Target, ribonuclease HII from Clostridia (possibly a single domain of it): MVKLNIVNMNQFLNIVNNSAGTVRLLYPDGRKEPLNHQYTLQRSLRLRHLEAKRSLRLTLEIPNPKDYMNIVLFSIGDC

Starting nanobody, numbered sequentially rather than by an antibody scheme: DVQLQASGGGSVQAGGSLRLSCVASQNISDFPLLGWYRQVPGSQRERVALIGPYGTSYAGSVEGRFTISRDNAKNSIYLQMNNLKPEDSAVYYCRAAEEGSYWGQGTQVTVSS

Computed backbone of the complex, before any changes:
Amino acid sequence: MVKLNIVNMNQFLNIVNNSAGTVRLLYPDGRKEPLNHQYTLQRSLRLRHLEAKRSLRLTLEIPNPKDYMNIVLFSIGDC
Amino acid sequence: DVQLQASGGGSVQAGGSLRLSCVASQNISDFPLLGWYRQVPGSQRERVALIGPYGTSYAGSVEGRFTISRDNAKNSIYLQMNNLKPEDSAVYYCRAAEEGSYWGQGTQVTVSS
């Protein structure tokens, strides 16, 4: 799992939707939910992101290696 | 917080090999991303190799020649550079990345033709 601070939520969700594997959102109680193409969940994340002044921390499970690199590099920045 | 020390640079002839090391002052096992970058004067720092919990990624220009590895017990990452070319000459920087980034001081690699 990985904790990321999401600044550009729209582009983050676009990357997740184009991922080869399933990206899951992890909750503090241990629940996991698929995020890819889950548009009701994604809409709620966009709202939470706006309420958090466009900086929302998420905990994710990204087991596909290429997806992991793409998502983490996007979120942290590539130099 | 985290201090990184890069070493192992030097001068070699084309076709030669070098192994870079980067030692962290703290546990590196929880960082989302660790890697090596390089920079020639007048250019932007470029990504060379990355290592995460599920695998590695390489710049196309070094794939097949360079290998990134890690040793969590020694809080270290490594870059094995084989079949070096003059265009590989640069200052090499290690990176430990999370919300912010920690960078090592560079180590110079110079490859003569």

The site combined a largely hydrophobic helical face of the target (P65, Y68, M69, V72, L73, S75, I76), the loop after it (G77, D78, C79) and nearby strand residues (V2, K3, N5, R57). The binder's CDR1 and CDR2 lay against the helical face, its framework met the loop, and CDR3 reached both loop and strands. All structures and outcomes here were computed, and none was tested experimentally. Each trial edited the baseline, meaning the best design so far.

## Trial 1: position 101

S101->R in CDR3 was predicted to bind far worse. The serine had only grazed target I76, and the arginine variant could not be placed reliably. The contacts did not explain the drop.

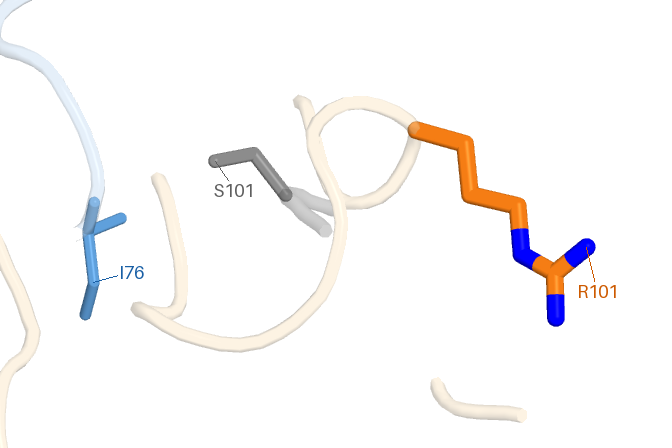
S101->R overlaid on the earlier pose near target I76, with the old side chain gray, the new one orange and target residues blue. Here and below, any dashes link polar atoms that lie close in one sampled model; the description keeps to bonds found in a majority of the models.

## Trial 2: position 55

With G55->A in CDR2, the design was predicted to bind far better and became the baseline. Glycine had hardly reached target M69, whereas alanine packed against target P65. Binder Y54 also gained a hydrogen bond to the target's I62 backbone, though some packing on target L73 and C79 was lost. The added methyl probably filled a small hydrophobic gap and may have steadied the loop.

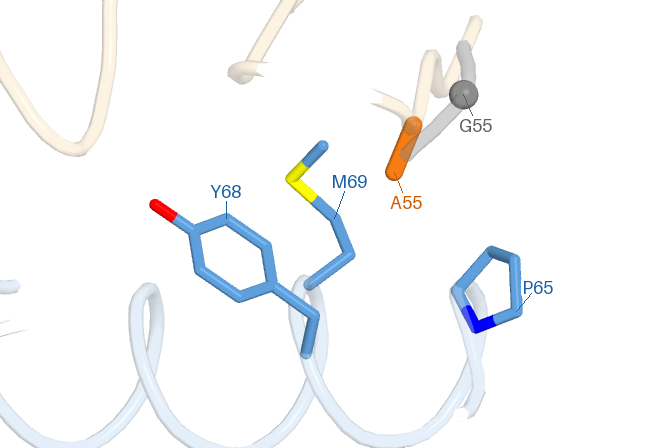
G55->A beside target P65, Y68 and M69.

## Trial 3: four CDR2 positions

Together, I51->L, Y54->M, T56->W and S57->W were predicted to bind worse. Methionine lost the tyrosine's hydrogen bond to target I62 and its packing on target P65 and Y68. The leucine and both tryptophans merely brushed target M69, which S57 had packed against. The added bulk apparently bought little, but no single edit could be blamed.

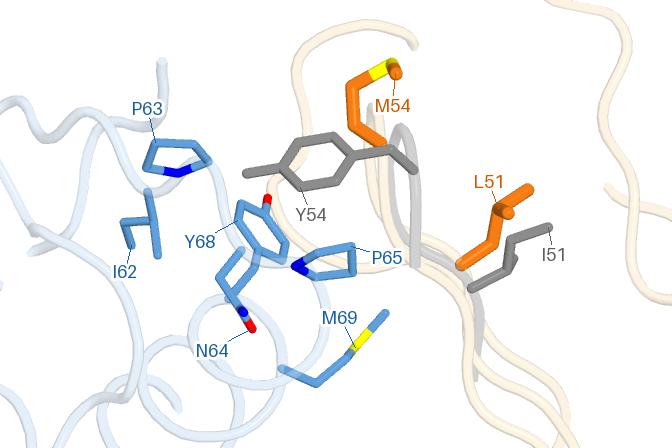
Y54->M and I51->L near target I62, P65, Y68 and M69.

## Trial 4: CDR1 and CDR3

The combination P32->W, R95->W, A97->F and E99->S was predicted to bind far worse. No reliable pose emerged. The edits replaced a proline packed on target V2 and I76, an arginine bonded to the target's G77 backbone, an alanine near target I76 and a glutamate paired with target R57. Crowding or lost polar contacts could each have contributed.

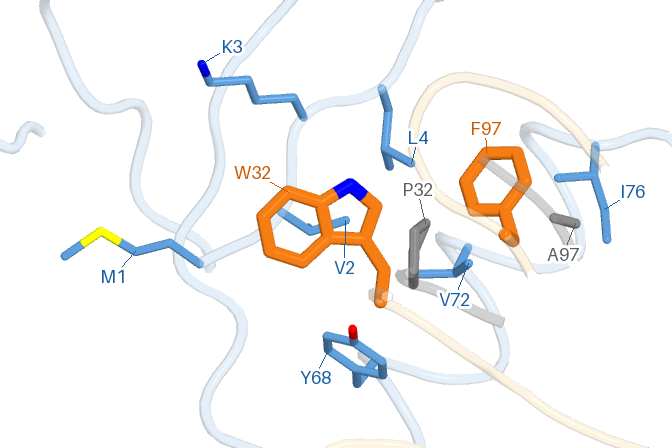
P32->W and A97->F near target V2, Y68, V72 and I76.

## Trial 5: four CDR3 positions

R95->Y, E98->L, E99->Y and S101->L gave a design predicted to bind far worse, with no dependable placement. Binder E98 and S101 had contributed little contact, but R95 and E99 had held target G77 and R57. A more hydrophobic CDR3 probably suited these polar partners poorly.

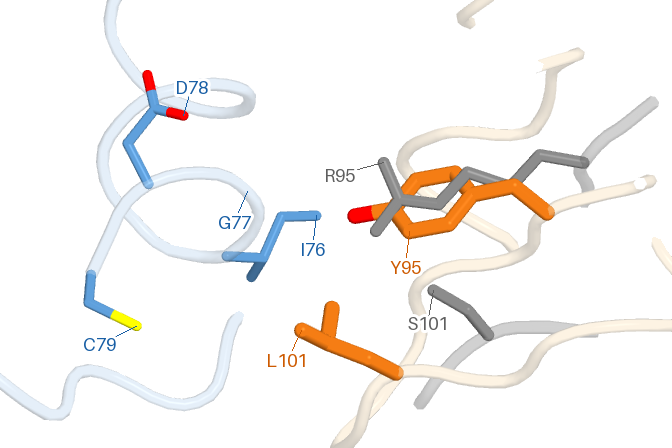
R95->Y and S101->L beside target I76, G77, D78 and C79.

## Trial 6: position 52

G52->K in CDR2 was predicted to bind far worse. The glycine had sat close to target Y68 and M69 with little contact, and the lysine variant had no convincing pose. There may have been no room for a long, charged side chain against the helix.

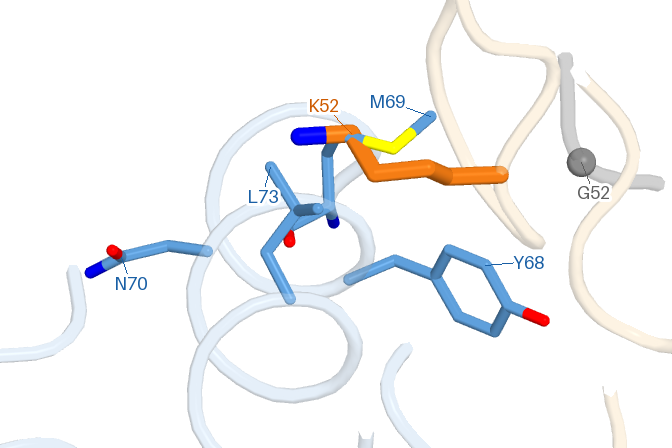
G52->K overlaid on the earlier pose near target Y68, M69 and L73.

## Trial 7: position 99

After E99->D in CDR3, the design was predicted to bind about as well as the baseline, which was retained. Aspartate lost the packing on target N5 but kept the salt bridge to target R57, suggesting that charge mattered more than length.

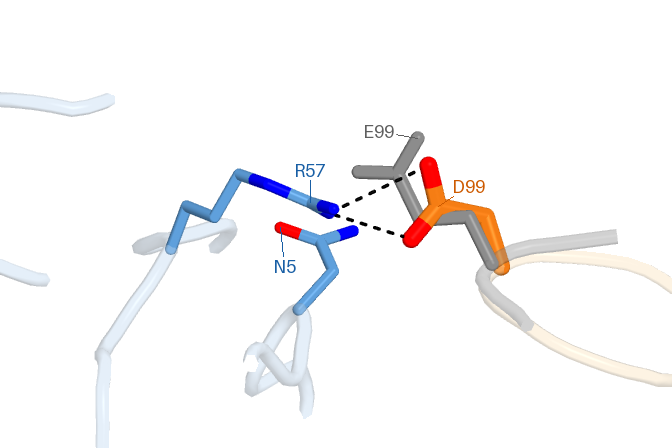
E99->D with target N5 and R57.

## Trial 8: position 33

The CDR1 edit L33->D was predicted to bind far worse. Leucine had packed on target M69 and V72, while the aspartate variant could not be positioned with confidence. Burying a carboxylate against such nonpolar side chains was probably costly.

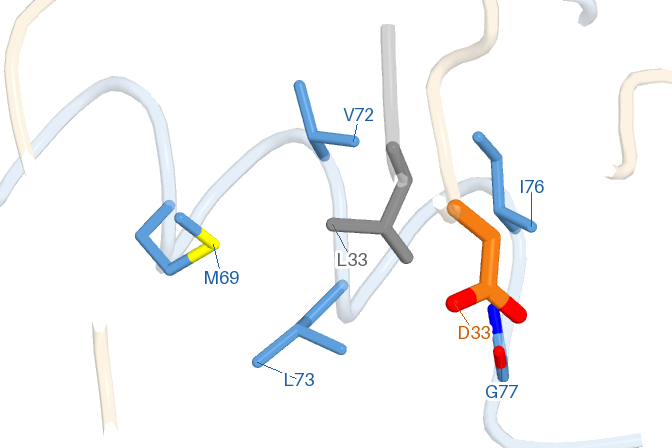
L33->D overlaid on the earlier pose near target M69, V72, L73 and I76.

## Trial 9: position 54

Y54->G in CDR2 was predicted to bind worse. Tyrosine had bonded to the target's I62 backbone and packed on target P65 and Y68, and glycine kept only a faint touch on P65. The ring seemed useful here, although the complex still formed without it.

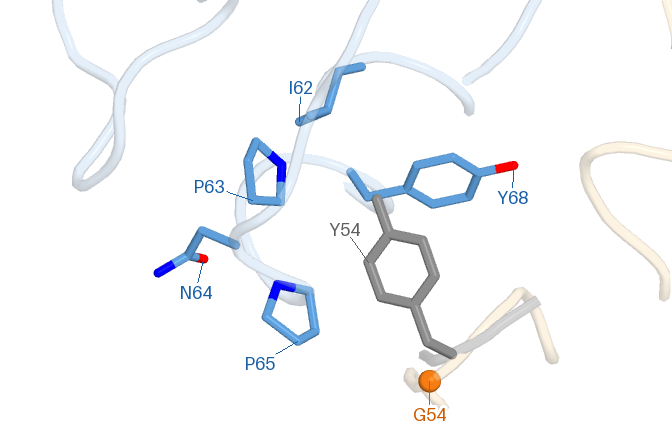
Y54->G near target I62, P65 and Y68.

## Trial 10: position 55

With A55->I in CDR2, the design was predicted to bind far worse. Isoleucine kept the packing on target P65 and added target M69, but binder R95 lost its contacts with target G77 and D78. The larger, branched residue may have shifted the binder at the expense of the far end of the interface.

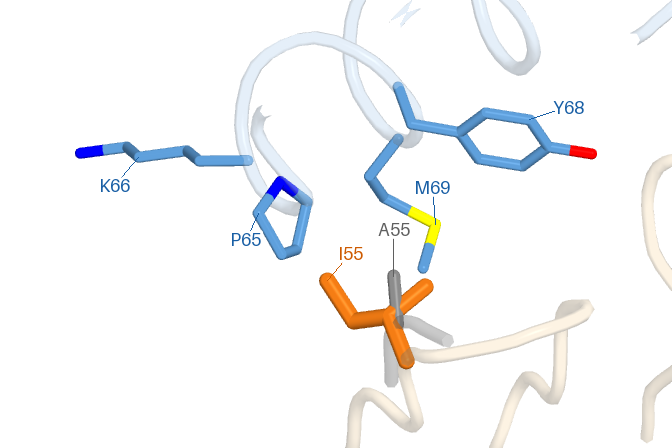
A55->I beside target P65, Y68 and M69.

## Trial 11: position 55

A55->T was predicted to bind worse, though less severely than the isoleucine variant. Threonine also reached both target P65 and M69, and binder R95 again lost its packing on target D78. The series suggested room for a methyl but little tolerance for branching.

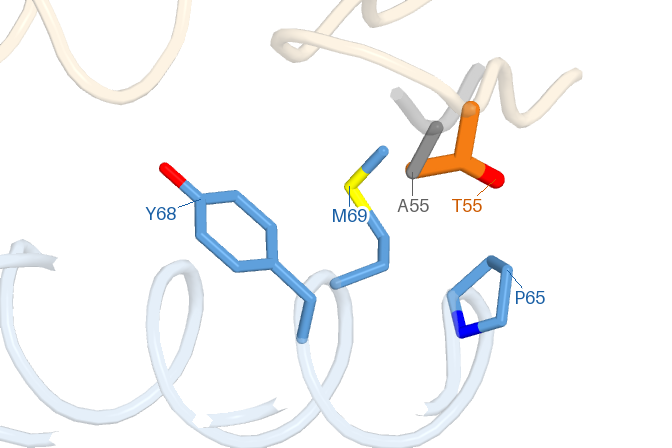
A55->T beside target P65, Y68 and M69.

## Trial 12: position 95

On its own, R95->F in CDR3 was predicted to bind far worse and left no trustworthy pose. Phenylalanine could not donate the arginine's hydrogen bond to the target's G77 backbone or offer a positive charge near target D78. That loss may also have contributed to trials 4 and 5, which put aromatics here.

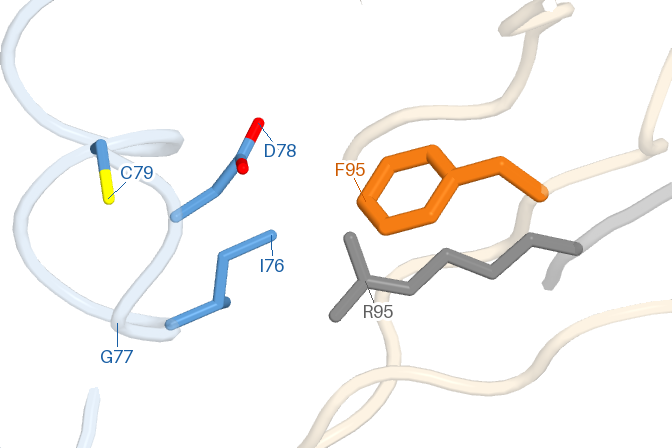
R95->F near target I76, G77, D78 and C79.

## Trial 13: position 98

The E98->W variant in CDR3 was predicted to bind worse. Glutamate had only skimmed target I76, and tryptophan found new packing on target K3. However, binder P32 lost target I76, binder L50 lost target M69, and binder R95 switched its backbone hydrogen bond from target G77 to I76. The peripheral gain apparently did not pay for the rearrangement.

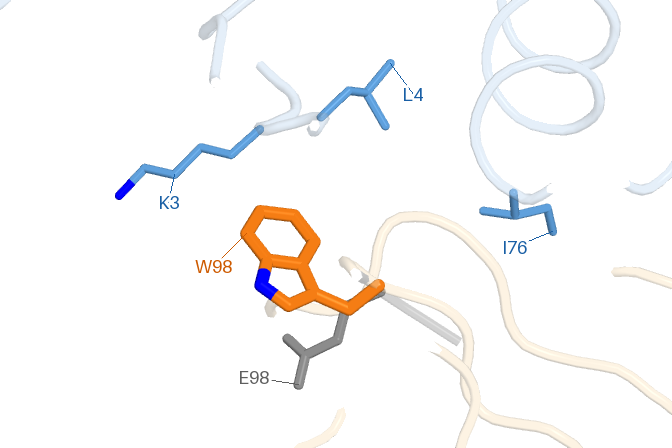
E98->W near target K3, L4 and I76.

## Trial 14: position 32

P32->W alone in CDR1 was predicted to bind far worse, with no reliable pose. Proline had packed between target V2 and I76 while its backbone bonded to target Y68. Tryptophan was probably too large for that space and also removed proline's restraint on the loop.

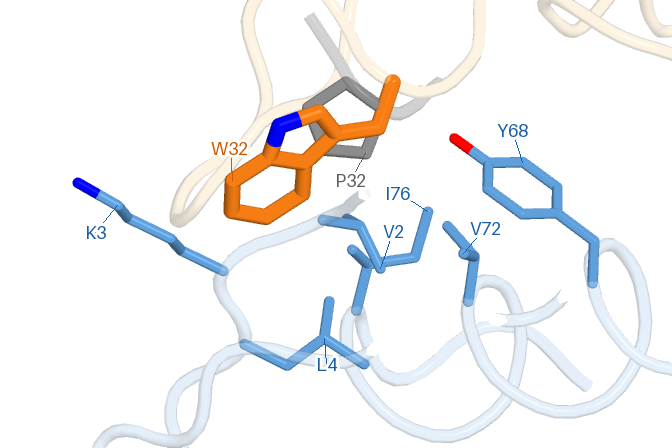
P32->W among target V2, Y68, V72 and I76.

## Trial 15: position 53

P53->G in CDR2 was predicted to bind better and was carried forward. The proline's packing on target Y68 largely vanished, as did that of binder Y54 on target P65 and Y68. In exchange, binder A55 reached target Y68 and binder P32 reached target L4. A more flexible loop may have settled more comfortably, but the contacts alone did not explain the gain.

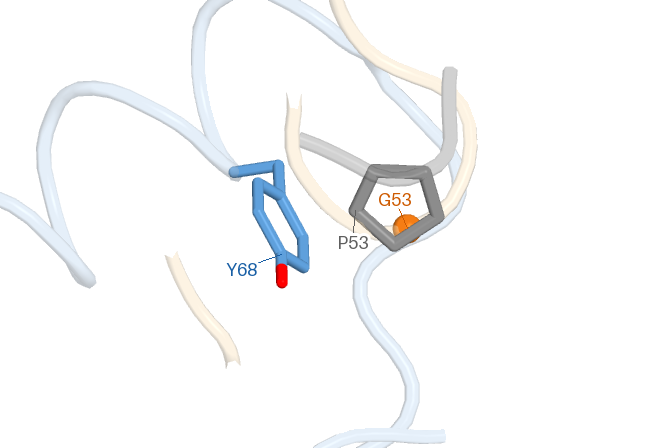
P53->G beside target Y68.

## Trial 16: CDR2 and CDR3

Combining L50->N, Y54->H, E98->S and S101->R gave a design predicted to bind better, and all four edits entered the baseline. Asparagine kept the leucine's packing on target L73 but lost M69. Histidine restored packing on target P65, and serine, like the glutamate, scarcely met target I76.

Where S101 had made no lasting contact, arginine bonded to the target's S75 backbone, packed on I76 and formed a salt bridge with D78. Binder R95 gained backbone hydrogen bonds to target I76 and D78, while binder R47 lost its salt bridge to D78. Since S101->R alone had fared badly in trial 1, its effect seemed to depend on the surrounding sequence, and no one edit could take the credit.

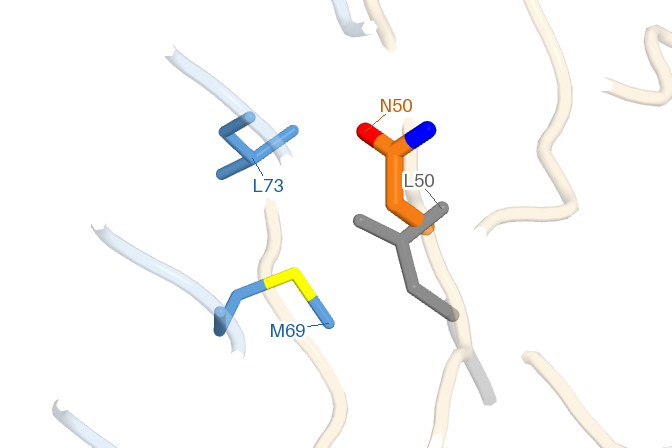
L50->N near target M69 and L73.

## Trial 17: position 97

A97->V in CDR3 was predicted to bind far worse. Both residues packed on target I76, but with valine, binder Y37 lost its contacts with target G77 and C79, and binder R95 lost its bond to the I76 backbone. Two extra methyls may have pushed the binder out of register with the target loop.

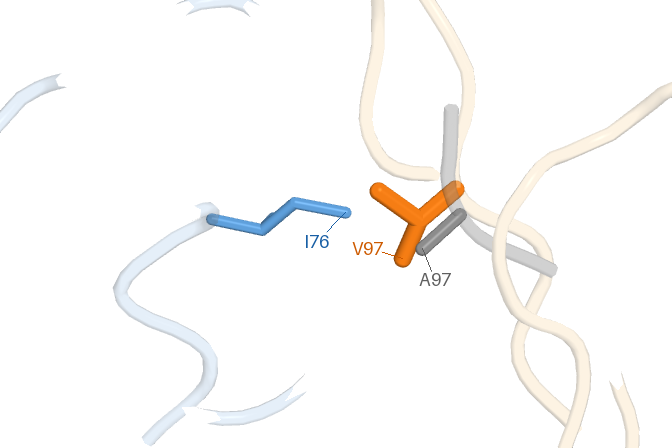
A97->V against target I76.

## Trial 18: position 51

With I51->M in CDR2, the design was predicted to bind worse. Neither residue did more than graze target M69, and the only loss was binder E99's packing on target R57. The contacts offered little explanation, though isoleucine may have supported the nanobody's own fold.

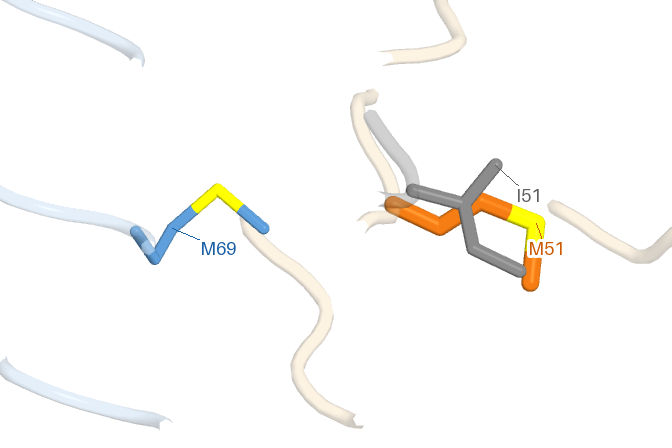
I51->M near target M69.

## The best design and what the target wants

The best design came from trial 16 and carried L50->N, P53->G, Y54->H, G55->A, E98->S and S101->R. It had a confidently modelled interface and was predicted to bind far better than the start.

Final sequence: DVQLQASGGGSVQAGGSLRLSCVASQNISDFPLLGWYRQVPGSQRERVANIGGHATSYAGSVEGRFTISRDNAKNSIYLQMNNLKPEDSAVYYCRAASEGRYWGQGTQVTVSS

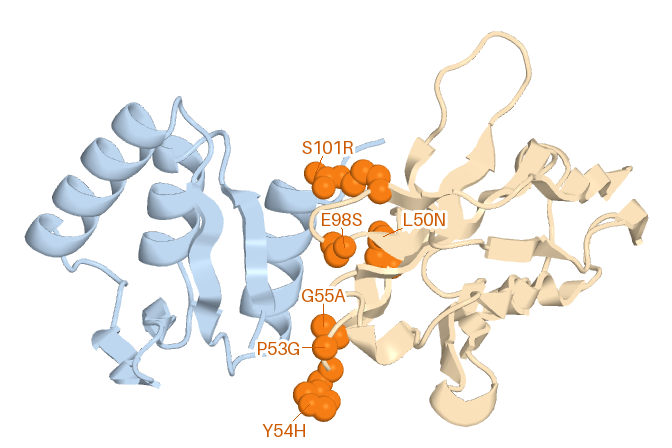
The whole final complex, with the target pale blue, the binder pale orange and side chains that differ from the start as orange spheres.

Against the target's helical face, the predictions favored compact, nonpolar binder residues: P32 by target V2 and I76, L33 across M69, V72 and L73, A55 on P65, and A97 on I76. In CDR2 they favored glycine at 52 and 53, isoleucine at 51, and probably a ring at 54.

At the target's S75 to D78 stretch, they favored hydrogen bond donors and positive charge, supplied by binder R95 and, in the final sequence context, R101. Binder Y37 and W103 covered target C79, and either acidic residue at binder position 99 suited target R57.

The predictions argued against charge at 33, lysine at 52, aromatics at 95, tryptophan at 32 or 98, and branched replacements for the alanines at 55 and 97. Overall, they favored a close fit that kept the polar contacts over added hydrophobic bulk.